# An antibody Fv against nitrogen regulatory protein P-II

The starting design is an antibody Fv that rests mainly on helices of its target, nitrogen regulatory protein P-II from an Acetobacteraceae bacterium. All structures and binding effects here are computed, and none has been measured.

Target: MKLLTTIFQAHQLDSVRTALIETGFSAMTVTSVRGAGVHKGTTATYRGAIYKDEFSDCIQIDLAIEAAQVEKAIEVIRTVISSEEDGVLWVRPLERFIHFHKR

Starting design: VH: EVQLLESGGGLVQPGGSLRLSCAASGFTFSSYLMTWVRQAPGKGLEWVSSITGSSLVIYYADSVKGRFTISRDNSKNTLYLQMNSLRAEDTAVYYCAKLARKGGSQFGLDLWGRGTLVTVSS VL: DIQMTQSPSSLSASVGDRVTITCRASQSISSYLNWYQQKPGKAPKLLIYAASSLQSGVPSRFSGSGSGTDFTLTISSLQPEDFATYYCQQDARSPITFGQGTKLEIK

Predicted complex (target, then binder):
Amino acid sequence: MKLLTTIFQAHQLDSVRTALIETGFSAMTVTSVRGAGVHKGTTATYRGAIYKDEFSDCIQIDLAIEAAQVEKAIEVIRTVISSEEDGVLWVRPLERFIHFHKR
Amino acid sequence: EVQLLESGGGLVQPGGSLRLSCAASGFTFSSYLMTWVRQAPGKGLEWVSSITGSSLVIYYADSVKGRFTISRDNSKNTLYLQMNSLRAEDTAVYYCAKLARKGGSQFGLDLWGRGTLVTVSS
Amino acid sequence: DIQMTQSPSSLSASVGDRVTITCRASQSISSYLNWYQQKPGKAPKLLIYAASSLQSGVPSRFSGSGSGTDFTLTISSLQPEDFATYYCQQDARSPITFGQGTKLEIK
């Protein structure tokens, strides 16, 4: 089992989720996160000092999937994020995967 | 009755175009990934293209990329395959097929049409 | 792409025989393997999905086994209506790929 994590801008959630479900990846966790590094920050002034907020609102999806399906999931996510929006994805091994009350 | 029915096949010259249609009935068409599979005379099955219910994800075999376009109209319960720049090696029976689904999981092509013959010859 | 190789390409057997057809994937597909039956002039019919699960309406003499790269379709007692070509197919990765087929002939 592998843990696939993808982070993308929050407005893309419906498209990414729909595409994943439609291609067989329905078991997911969704987390609201703040991302930095590939987006413009917000500039604010307080008491004469300039502050820059370099974070944006993002969604993190985690999929616990079999290794044989990792490339399929990557391709699906890449297809729906590829427009004018940036996103990131990484894959980690899962040492143990336990499904409570399987089926 | 649950069925798929292909149409639009025929004889065409190399370089020509055809559009195949597949009419679906008896199930919620918009919920299923749909697929075109072809079979040249006397040969095995070859996957051609697939499209998800929302059309957000589309796949093509390398042999047809840039020449074929899959689409669907969920309001008409119809799957399409636009075939351009046809070649002799595209000669085959073309089947449409539905991917079985239970919950979020997918379980093979459980419903097939009868097929429609496309012949590309000069 | 994942190449699917079936063995044998053809075989002959008698009614009542136990028949085994194998399918090998070029890389691991876990259990994402389906088996289809196709009779001459007809569309393919799904027999087995997820390597070993029997499709509704398929006789219990059909069974599938395997995981990873090596898979087997077994017909426990061959019947006259089982004369057909059999295909394996992986759906672990895109593109979907089929084996080249195994033609089963009745002696």
């Amino acid at each position: 089992m592998k843990l696939l994590t993808t982070i993308f801008q929050a407005h893309q959630l419906d498209s990414v989720r729909t595409a994943l479900i439609e291609t067989g990846f329905s078991a997911m966790t969704v987390t609201s996160v703040r991302g930095a590094g590939v987006h413009k920050g917000t500039t604010a002034t307080y008491r004469g000092a300039i502050y820059k907020d370099e974070f944006s609102d993002c969604i993190q999806i985690d999929l616990a999937i079999e290794a044989a399906q990792v490339e399929k999931a990557i391709e699906v996510i890449r297809t729906v994020i590829s427009s004018e929006e940036d996103g990131v994805l990484w894959v980690r091994p899962l040492e143990r995967f336990i499904h409570f009350h399987k089926r | 009755e649950v069925q798929l029915l292909e149409s639009g096949g025929g004889l065409v010259q190399p370089g020509g175009s055809l559009r195949l249609s597949c009419a679906a009935s008896g199930f919620t068409f918009s919920s299923y990934l749909m697929t075109w599979v072809r079979q040249a005379p006397g040969k095995g099955l070859e996957w051609v293209s697939s499209i998800t219910g929302s059309s957000l994800v589309i796949y093509y075999a390398d042999s047809v990329k840039g020449r074929f376009t899959i689409s669907r109209d969920n309001s008409k319960n119809t799957l399409y395959l636009q075939m351009n720049s046809l070649r002799a090696e595209d000669t085959a029976v073309y089947y449409c097929a539905k991917l079985a689904r239970k919950g979020g999981s997918q379980f093979g092509l459980d419903l097939w049409g009868r097929g429609t013959l496309v012949t590309v010859s000069s | 792409d994942i190449q699917m190789t079936q063995s044998p390409s053809s075989l002959s057997a008698s009614v009542g025989d136990r028949v085994t057809i194998t399918c090998r994937a070029s890389q691991s597909i876990s259990s994402y393997l389906n088996w289809y039956q196709q009779k001459p002039g007809k569309a393919p019919k799904l027999l087995i999905y997820a390597a070993s699960s029997l499709q509704s309406g398929v006789p219990s003499r059909f069974s599938g086994s395997g995981s990873g790269t090596d898979f087997t379709l077994t017909i426990s007692s061959l019947q006259p209506e089982d004369f057909a070509t059999y295909y394996c197919q992986q759906d672990a990765r895109s593109p979907i790929t089929f084996g080249q087929g195994t033609k089963l002939e009745i002696k």

Numbering is sequential along each chain. Antibody residues are marked VH or VL, and unmarked residues are the target's.

In CDR-H2, VH Thr52 and VH Ser54 hydrogen-bond to Glu22, while VH Leu56 and VH Val57 cover Ser15, Thr18, Ala19 and Thr23. VH Gln106 bonds to the Glu22 backbone. Across the interface, VL Ser30 bonds to Glu66, VL Tyr32 bonds to Gln69, and VL Arg93 lies against Glu71. Each round modifies the incumbent, the best design so far.

## Round 1: What do VH Thr52→Ile, VL Ala92→Tyr and VL Ser94→Gly do?

They are predicted to weaken binding greatly. Isoleucine lacks the hydroxyl that VH Thr52 offers Glu22, and tyrosine adds bulk where VL Ala92 skims Ala68, Gln69 and Lys72. Either could be costly, but no reliable pose emerges. VL Ser94 has no lasting contact to lose.

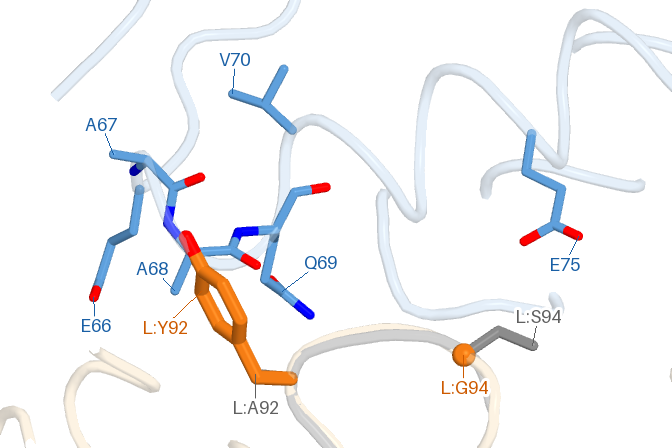
VL Ala92→Tyr and Ser94→Gly overlaid on the earlier pose near Ala68 and Gln69, with old side chains gray, new ones orange and target residues blue. Throughout, dashed lines are the polar contacts of just the one model drawn; some don't hold up in repeat predictions, and the text doesn't count them.

## Round 2: How do VH Thr52→Arg, VH Arg101→Lys and VL Arg93→Gln fare?

A sharp reduction in affinity is expected, and the placement becomes uncertain. Arginine complements the charge of Glu22 but may be too long to replace the snug VH Thr52. VL Arg93 also gives up its charge beside Glu71, while VH Arg101 only grazes Ile21 and Glu22.

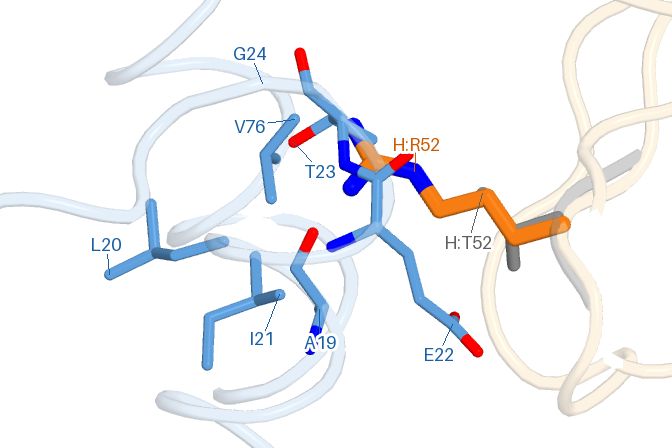
VH Thr52→Arg on the earlier pose, near Glu22 and Thr23.

## Round 3: What follows from VH Leu33→Thr and VL Ser94→Gly?

This pair is predicted to strengthen binding and is carried forward in a new incumbent. The contacts do not explain why. VH residue 33, in CDR-H1, brushes Glu22 before and after, and VL residue 94 forms nothing steady either way. A smaller, polar neighbor may suit the glutamate, though neither substitution is tested alone.

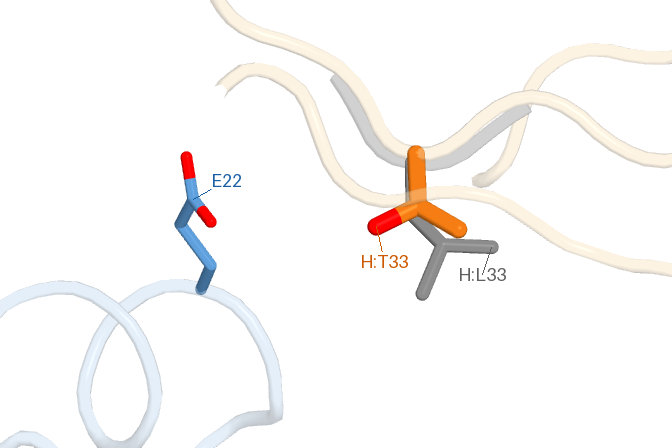
VH Leu33→Thr beside Glu22.

## Round 4: What about VH Thr52→Ser, VH Leu56→Met and VH Gly104→Thr?

Binding is predicted to weaken severely, with no dependable pose. Serine keeps a hydroxyl but lacks the methyl that may help VH Thr52 fit against Glu22. Methionine is more flexible than the leucine covering Ser15 and Thr18, and VH residue 104 gains a side chain near the loop residues Gly24 and Ser26.

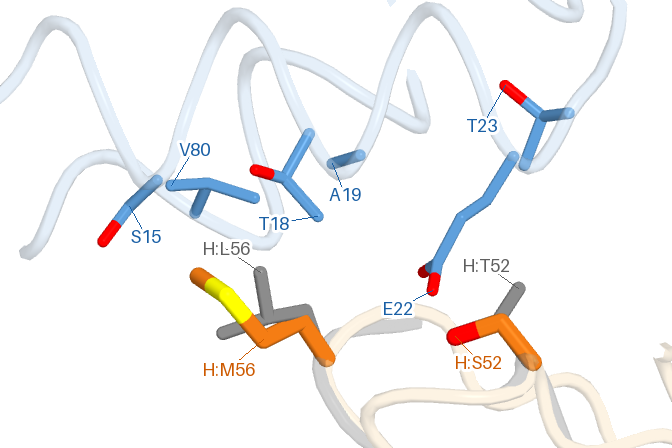
VH Leu56→Met and Thr52→Ser on the earlier pose, near Thr18, Ala19 and Glu22.

## Round 5: Where do VH Gln106→Gly and VL Asp91→Gln lead?

Expected affinity falls steeply, and the Fv has no clear placement. In the incumbent, both original residues lightly touch Lys72, and VL Asp91 also grazes Gln69. Losing a negative charge near the lysine, or loosening CDR-H3 with glycine, may matter more than such faint contacts suggest.

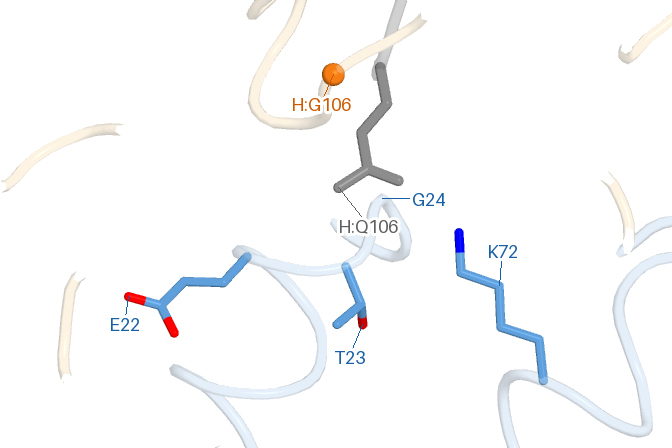
VH Gln106→Gly on the earlier pose, near Gly24 and Lys72.

## Round 6: What is the effect of VH Leu56→Asn and VL Ile29→Pro?

Together they are expected to reduce affinity greatly. Asparagine puts a polar amide where leucine covers Ser15 and Thr18. VL Ile29 hardly reaches Ala68, but proline could distort CDR-L1. Without a trustworthy pose, both explanations are tentative.

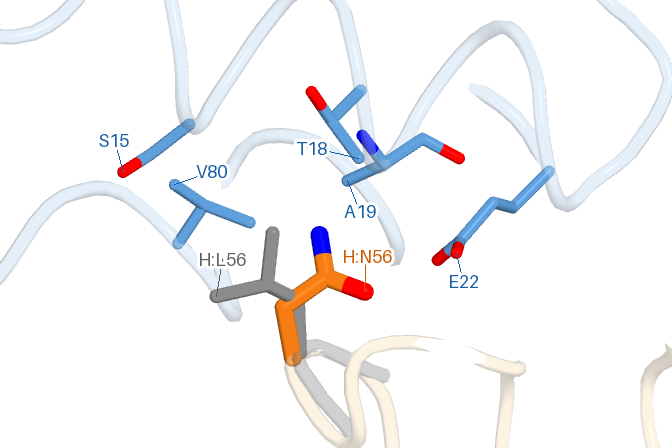
VH Leu56→Asn on the earlier pose, near Ser15 and Thr18.

## Round 7: How does the Fv respond to VH Gln106→Pro and VL Ala92→Ser?

Much weaker binding is predicted, and no pose is convincing. Proline removes the glutamine amide near Lys72 and restricts the CDR-H3 backbone. Serine adds just a hydroxyl beside Ala68, Gln69 and Lys72, so proline seems the likelier cause.

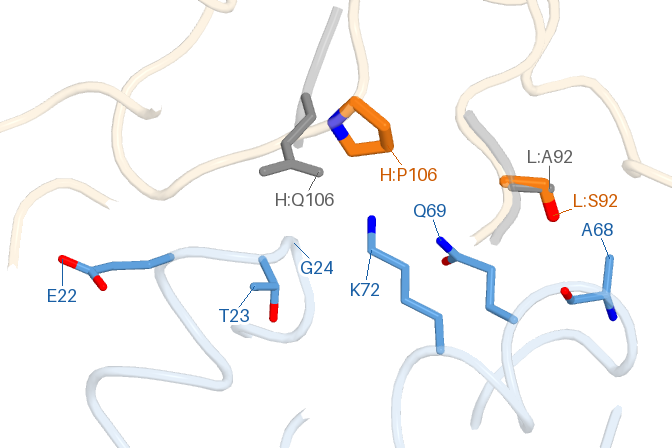
VH Gln106→Pro and VL Ala92→Ser on the earlier pose, near Ala68, Gln69 and Lys72.

## Round 8: What comes of VH Ser54→Val and VL Ala92→Glu?

The pair is expected to reduce affinity markedly, leaving the pose unresolved. VH Ser54 holds Glu22 through both backbone and side chain, and valine cannot supply the side-chain bond. Glutamate at VL residue 92 could attract Lys72 but might crowd Ala68 and Gln69.

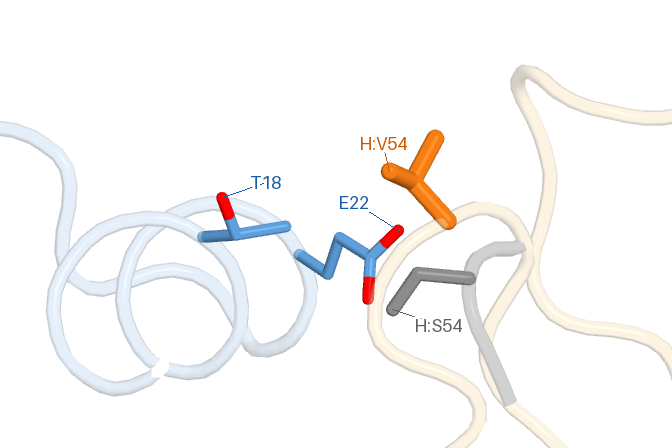
VH Ser54→Val on the earlier pose, near Thr18 and Glu22.

## Round 9: What happens with VH Ser54→Ala, VH Tyr59→Asn and VL Ala92→Leu?

They are predicted to weaken binding substantially. VH Ala54 keeps only the backbone bond to Glu22, and VH Asn59 loses the tyrosine's light contact with Thr23, Lys72 and Val76. VL Leu92 does settle against Ala68, and VH Gly53 adds a backbone bond to Glu22. Meanwhile, Ala19 passes from VH Val57 to VH Leu56, and Glu66 from VL Ser30 to VL Tyr32. The new contacts apparently cannot offset the losses.

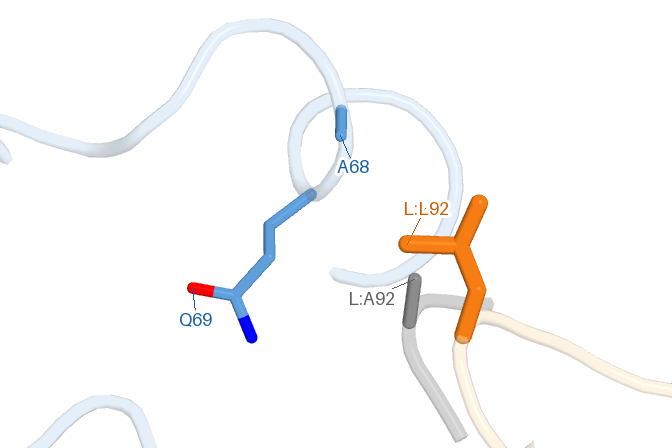
VL Ala92→Leu beside Ala68 and Gln69.

## Round 10: What do VH Thr52→Ser and VH Ser54→Arg bring?

Predicted binding is far weaker, and the docking is uncertain. Both substitutions alter residues that hydrogen-bond to Glu22, trimming one and replacing the other's hydroxyl with a long, charged side chain. This suggests that fit around the glutamate matters more than opposite charge.

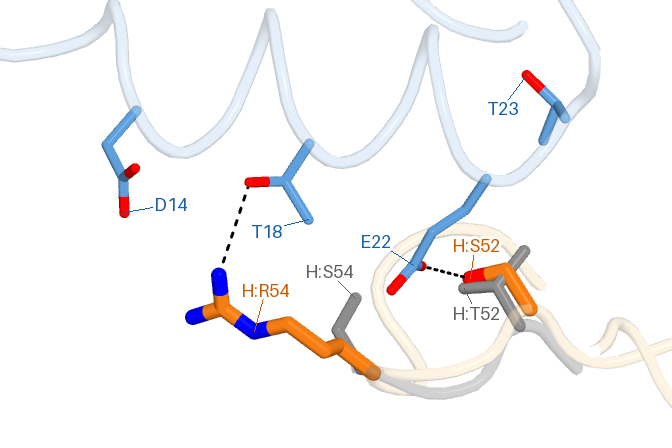
VH Ser54→Arg and Thr52→Ser near Thr18 and Glu22.

## Round 11: How do VH Ser54→Thr and VH Tyr59→Asp perform?

A large loss of affinity is expected, with no credible pose. Threonine retains a hydroxyl for Glu22, though its methyl might disturb the geometry. Aspartate replaces a ring near Thr23, Lys72 and Val76 with a short acid, which could equally be responsible.

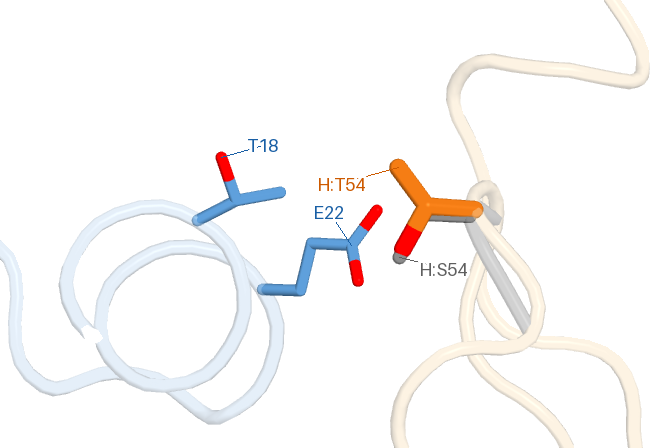
VH Ser54→Thr on the earlier pose, near Thr18 and Glu22.

## Round 12: What results from VL Tyr32→Phe, VL Ala92→Ser and VL Arg93→Thr?

These are expected to enhance affinity, and all three join the incumbent. VL Phe32 gives up the hydrogen bond to Gln69 but still rests on Glu66 and Gln69. VL Ser92 turns a glancing contact into a hydrogen bond with the Ala68 backbone. VL Thr93 grazes only Lys72, whereas arginine also brushed Ala68 and Glu71, and VH Leu56 regains contact with Ala19.

The new bond is a plausible contributor, as is removing a positive charge near Lys72, but no substitution is isolated. The serine's presence here also supports suspecting proline in round 7.

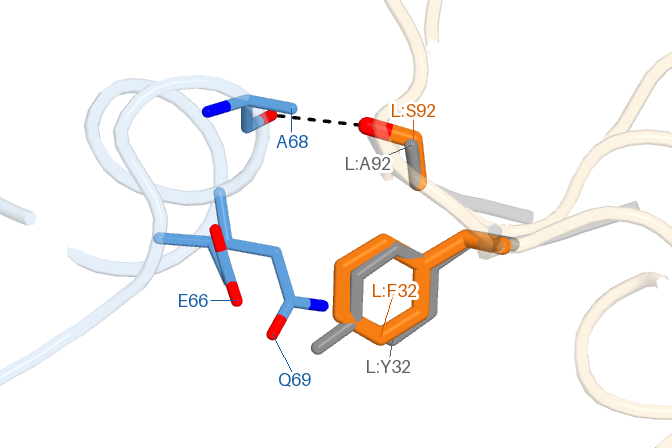
VL Tyr32→Phe and Ala92→Ser beside Glu66, Ala68 and Gln69.

## Round 13: What about VH Leu56→Val, VL Ser92→Asp and VL Thr93→Ser?

This combination is predicted to weaken binding considerably, and its placement is unreliable. Valine may be too short to span Ser15, Thr18 and Ala19. Aspartate normally cannot donate a hydrogen bond to a backbone carbonyl, as VL Ser92 probably does at Ala68. VL Thr93 has only a slight Lys72 contact at stake.

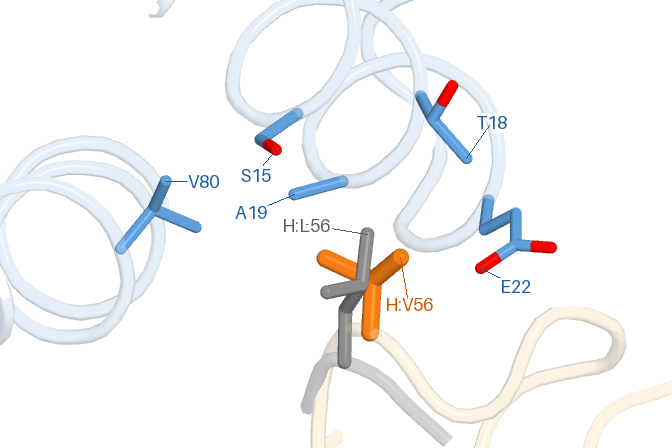
VH Leu56→Val near Ser15, Thr18 and Ala19.

## Round 14: Where do VH Leu56→Ser, VH Gly104→Tyr and VL Ser30→Arg leave the design?

Its expected affinity is much reduced, and no firm pose appears. Serine offers little surface to cover Ser15, Thr18 and Ala19. Tyrosine may not fit where glycine skirts Ile21, Gly24 and Ser26. VL Ser30 lies near Glu66 and Ala68, so arginine could find an acidic partner, but any benefit is hidden.

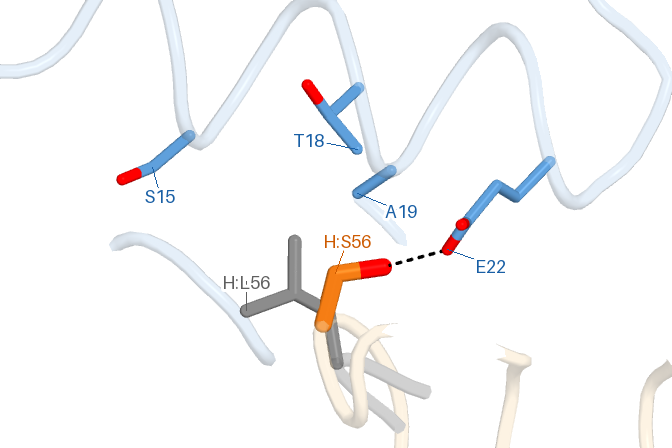
VH Leu56→Ser near Ser15, Thr18 and Ala19.

## Round 15: What changes with VH Ser54→Arg, VH Leu56→Arg and VL Gly94→Asn?

Binding is predicted to weaken greatly. VH Arg56 forms a salt bridge with Asp14, bonds to Ser15 and leans on Thr18, but leaves Ala19. VH Arg54 lies along Thr18 and Glu22, keeping only the backbone bond to the latter. VL Asn94 bonds to Glu75, which VH Tyr59 now also contacts. Exposed polar contacts compete with water and may not repay the lost serine bond and leucine packing.

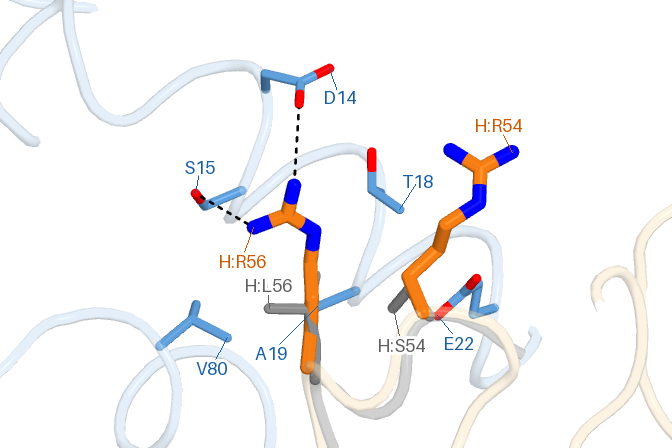
VH Leu56→Arg and Ser54→Arg beside Asp14, Ser15, Thr18 and Glu22.

## Round 16: How do VH Tyr59→Val, VL Ser28→Asn and VL Ser30→Thr turn out?

They are expected to reduce affinity sharply and yield no assured pose. VH Tyr59 only skims Thr23, Lys72 and Val76, while both VL serines graze Ala68 and VL Ser30 also brushes Glu66. Such light contacts do not explain the drop, although the tyrosine ring may support CDR-H2.

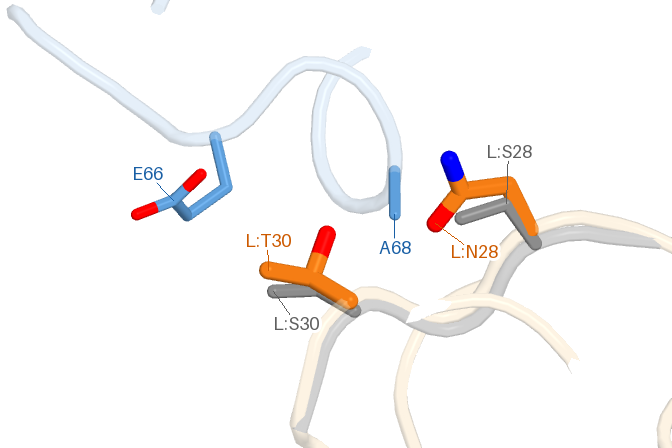
VL Ser30→Thr and Ser28→Asn near Glu66 and Ala68.

## What does this target want from a binder?

The best design comes from round 12 and carries VH Leu33→Thr with VL Tyr32→Phe, Ala92→Ser, Arg93→Thr and Ser94→Gly. It is predicted to bind far more strongly than the start, with moderate confidence in its interface.

Final design: VH: EVQLLESGGGLVQPGGSLRLSCAASGFTFSSYTMTWVRQAPGKGLEWVSSITGSSLVIYYADSVKGRFTISRDNSKNTLYLQMNSLRAEDTAVYYCAKLARKGGSQFGLDLWGRGTLVTVSS VL: DIQMTQSPSSLSASVGDRVTITCRASQSISSFLNWYQQKPGKAPKLLIYAASSLQSGVPSRFSGSGSGTDFTLTISSLQPEDFATYYCQQDSTGPITFGQGTKLEIK

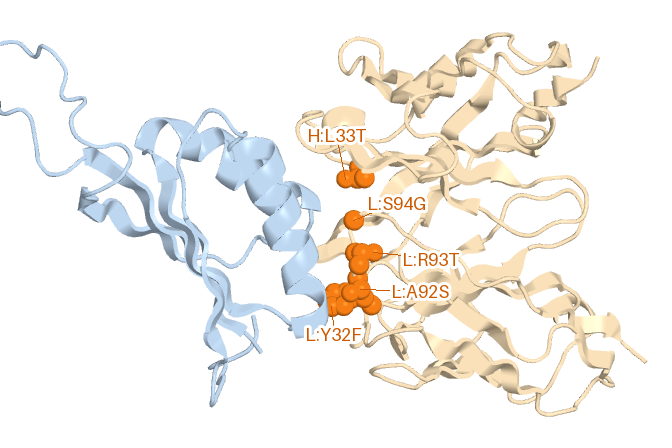
The final complex, with the target pale blue, the binder pale orange and side chains that differ from the start as orange spheres.

The predictions favor small hydroxyl side chains around Glu22, specifically VH Thr52 and VH Ser54, with the hydrophobic VH Leu56 and VH Val57 covering the neighboring helix. They also favor VH Gln106, which in the final model bonds to Lys72 and the Glu22 backbone while resting on Thr23 and Gly24. On the light chain, they favor an aromatic ring at VL residue 32 against Glu66 and Gln69, and a small hydrogen-bond donor at VL residue 92 for the Ala68 backbone.

Every variant that replaces VH Thr52, Ser54, Leu56, Tyr59, Gly104 or Gln106 is predicted to bind much more weakly, although each includes other substitutions. On that evidence, the predictions favor keeping these residues, avoiding new prolines in the loops, and not trading a close fit for arginines aimed at the target's acidic residues.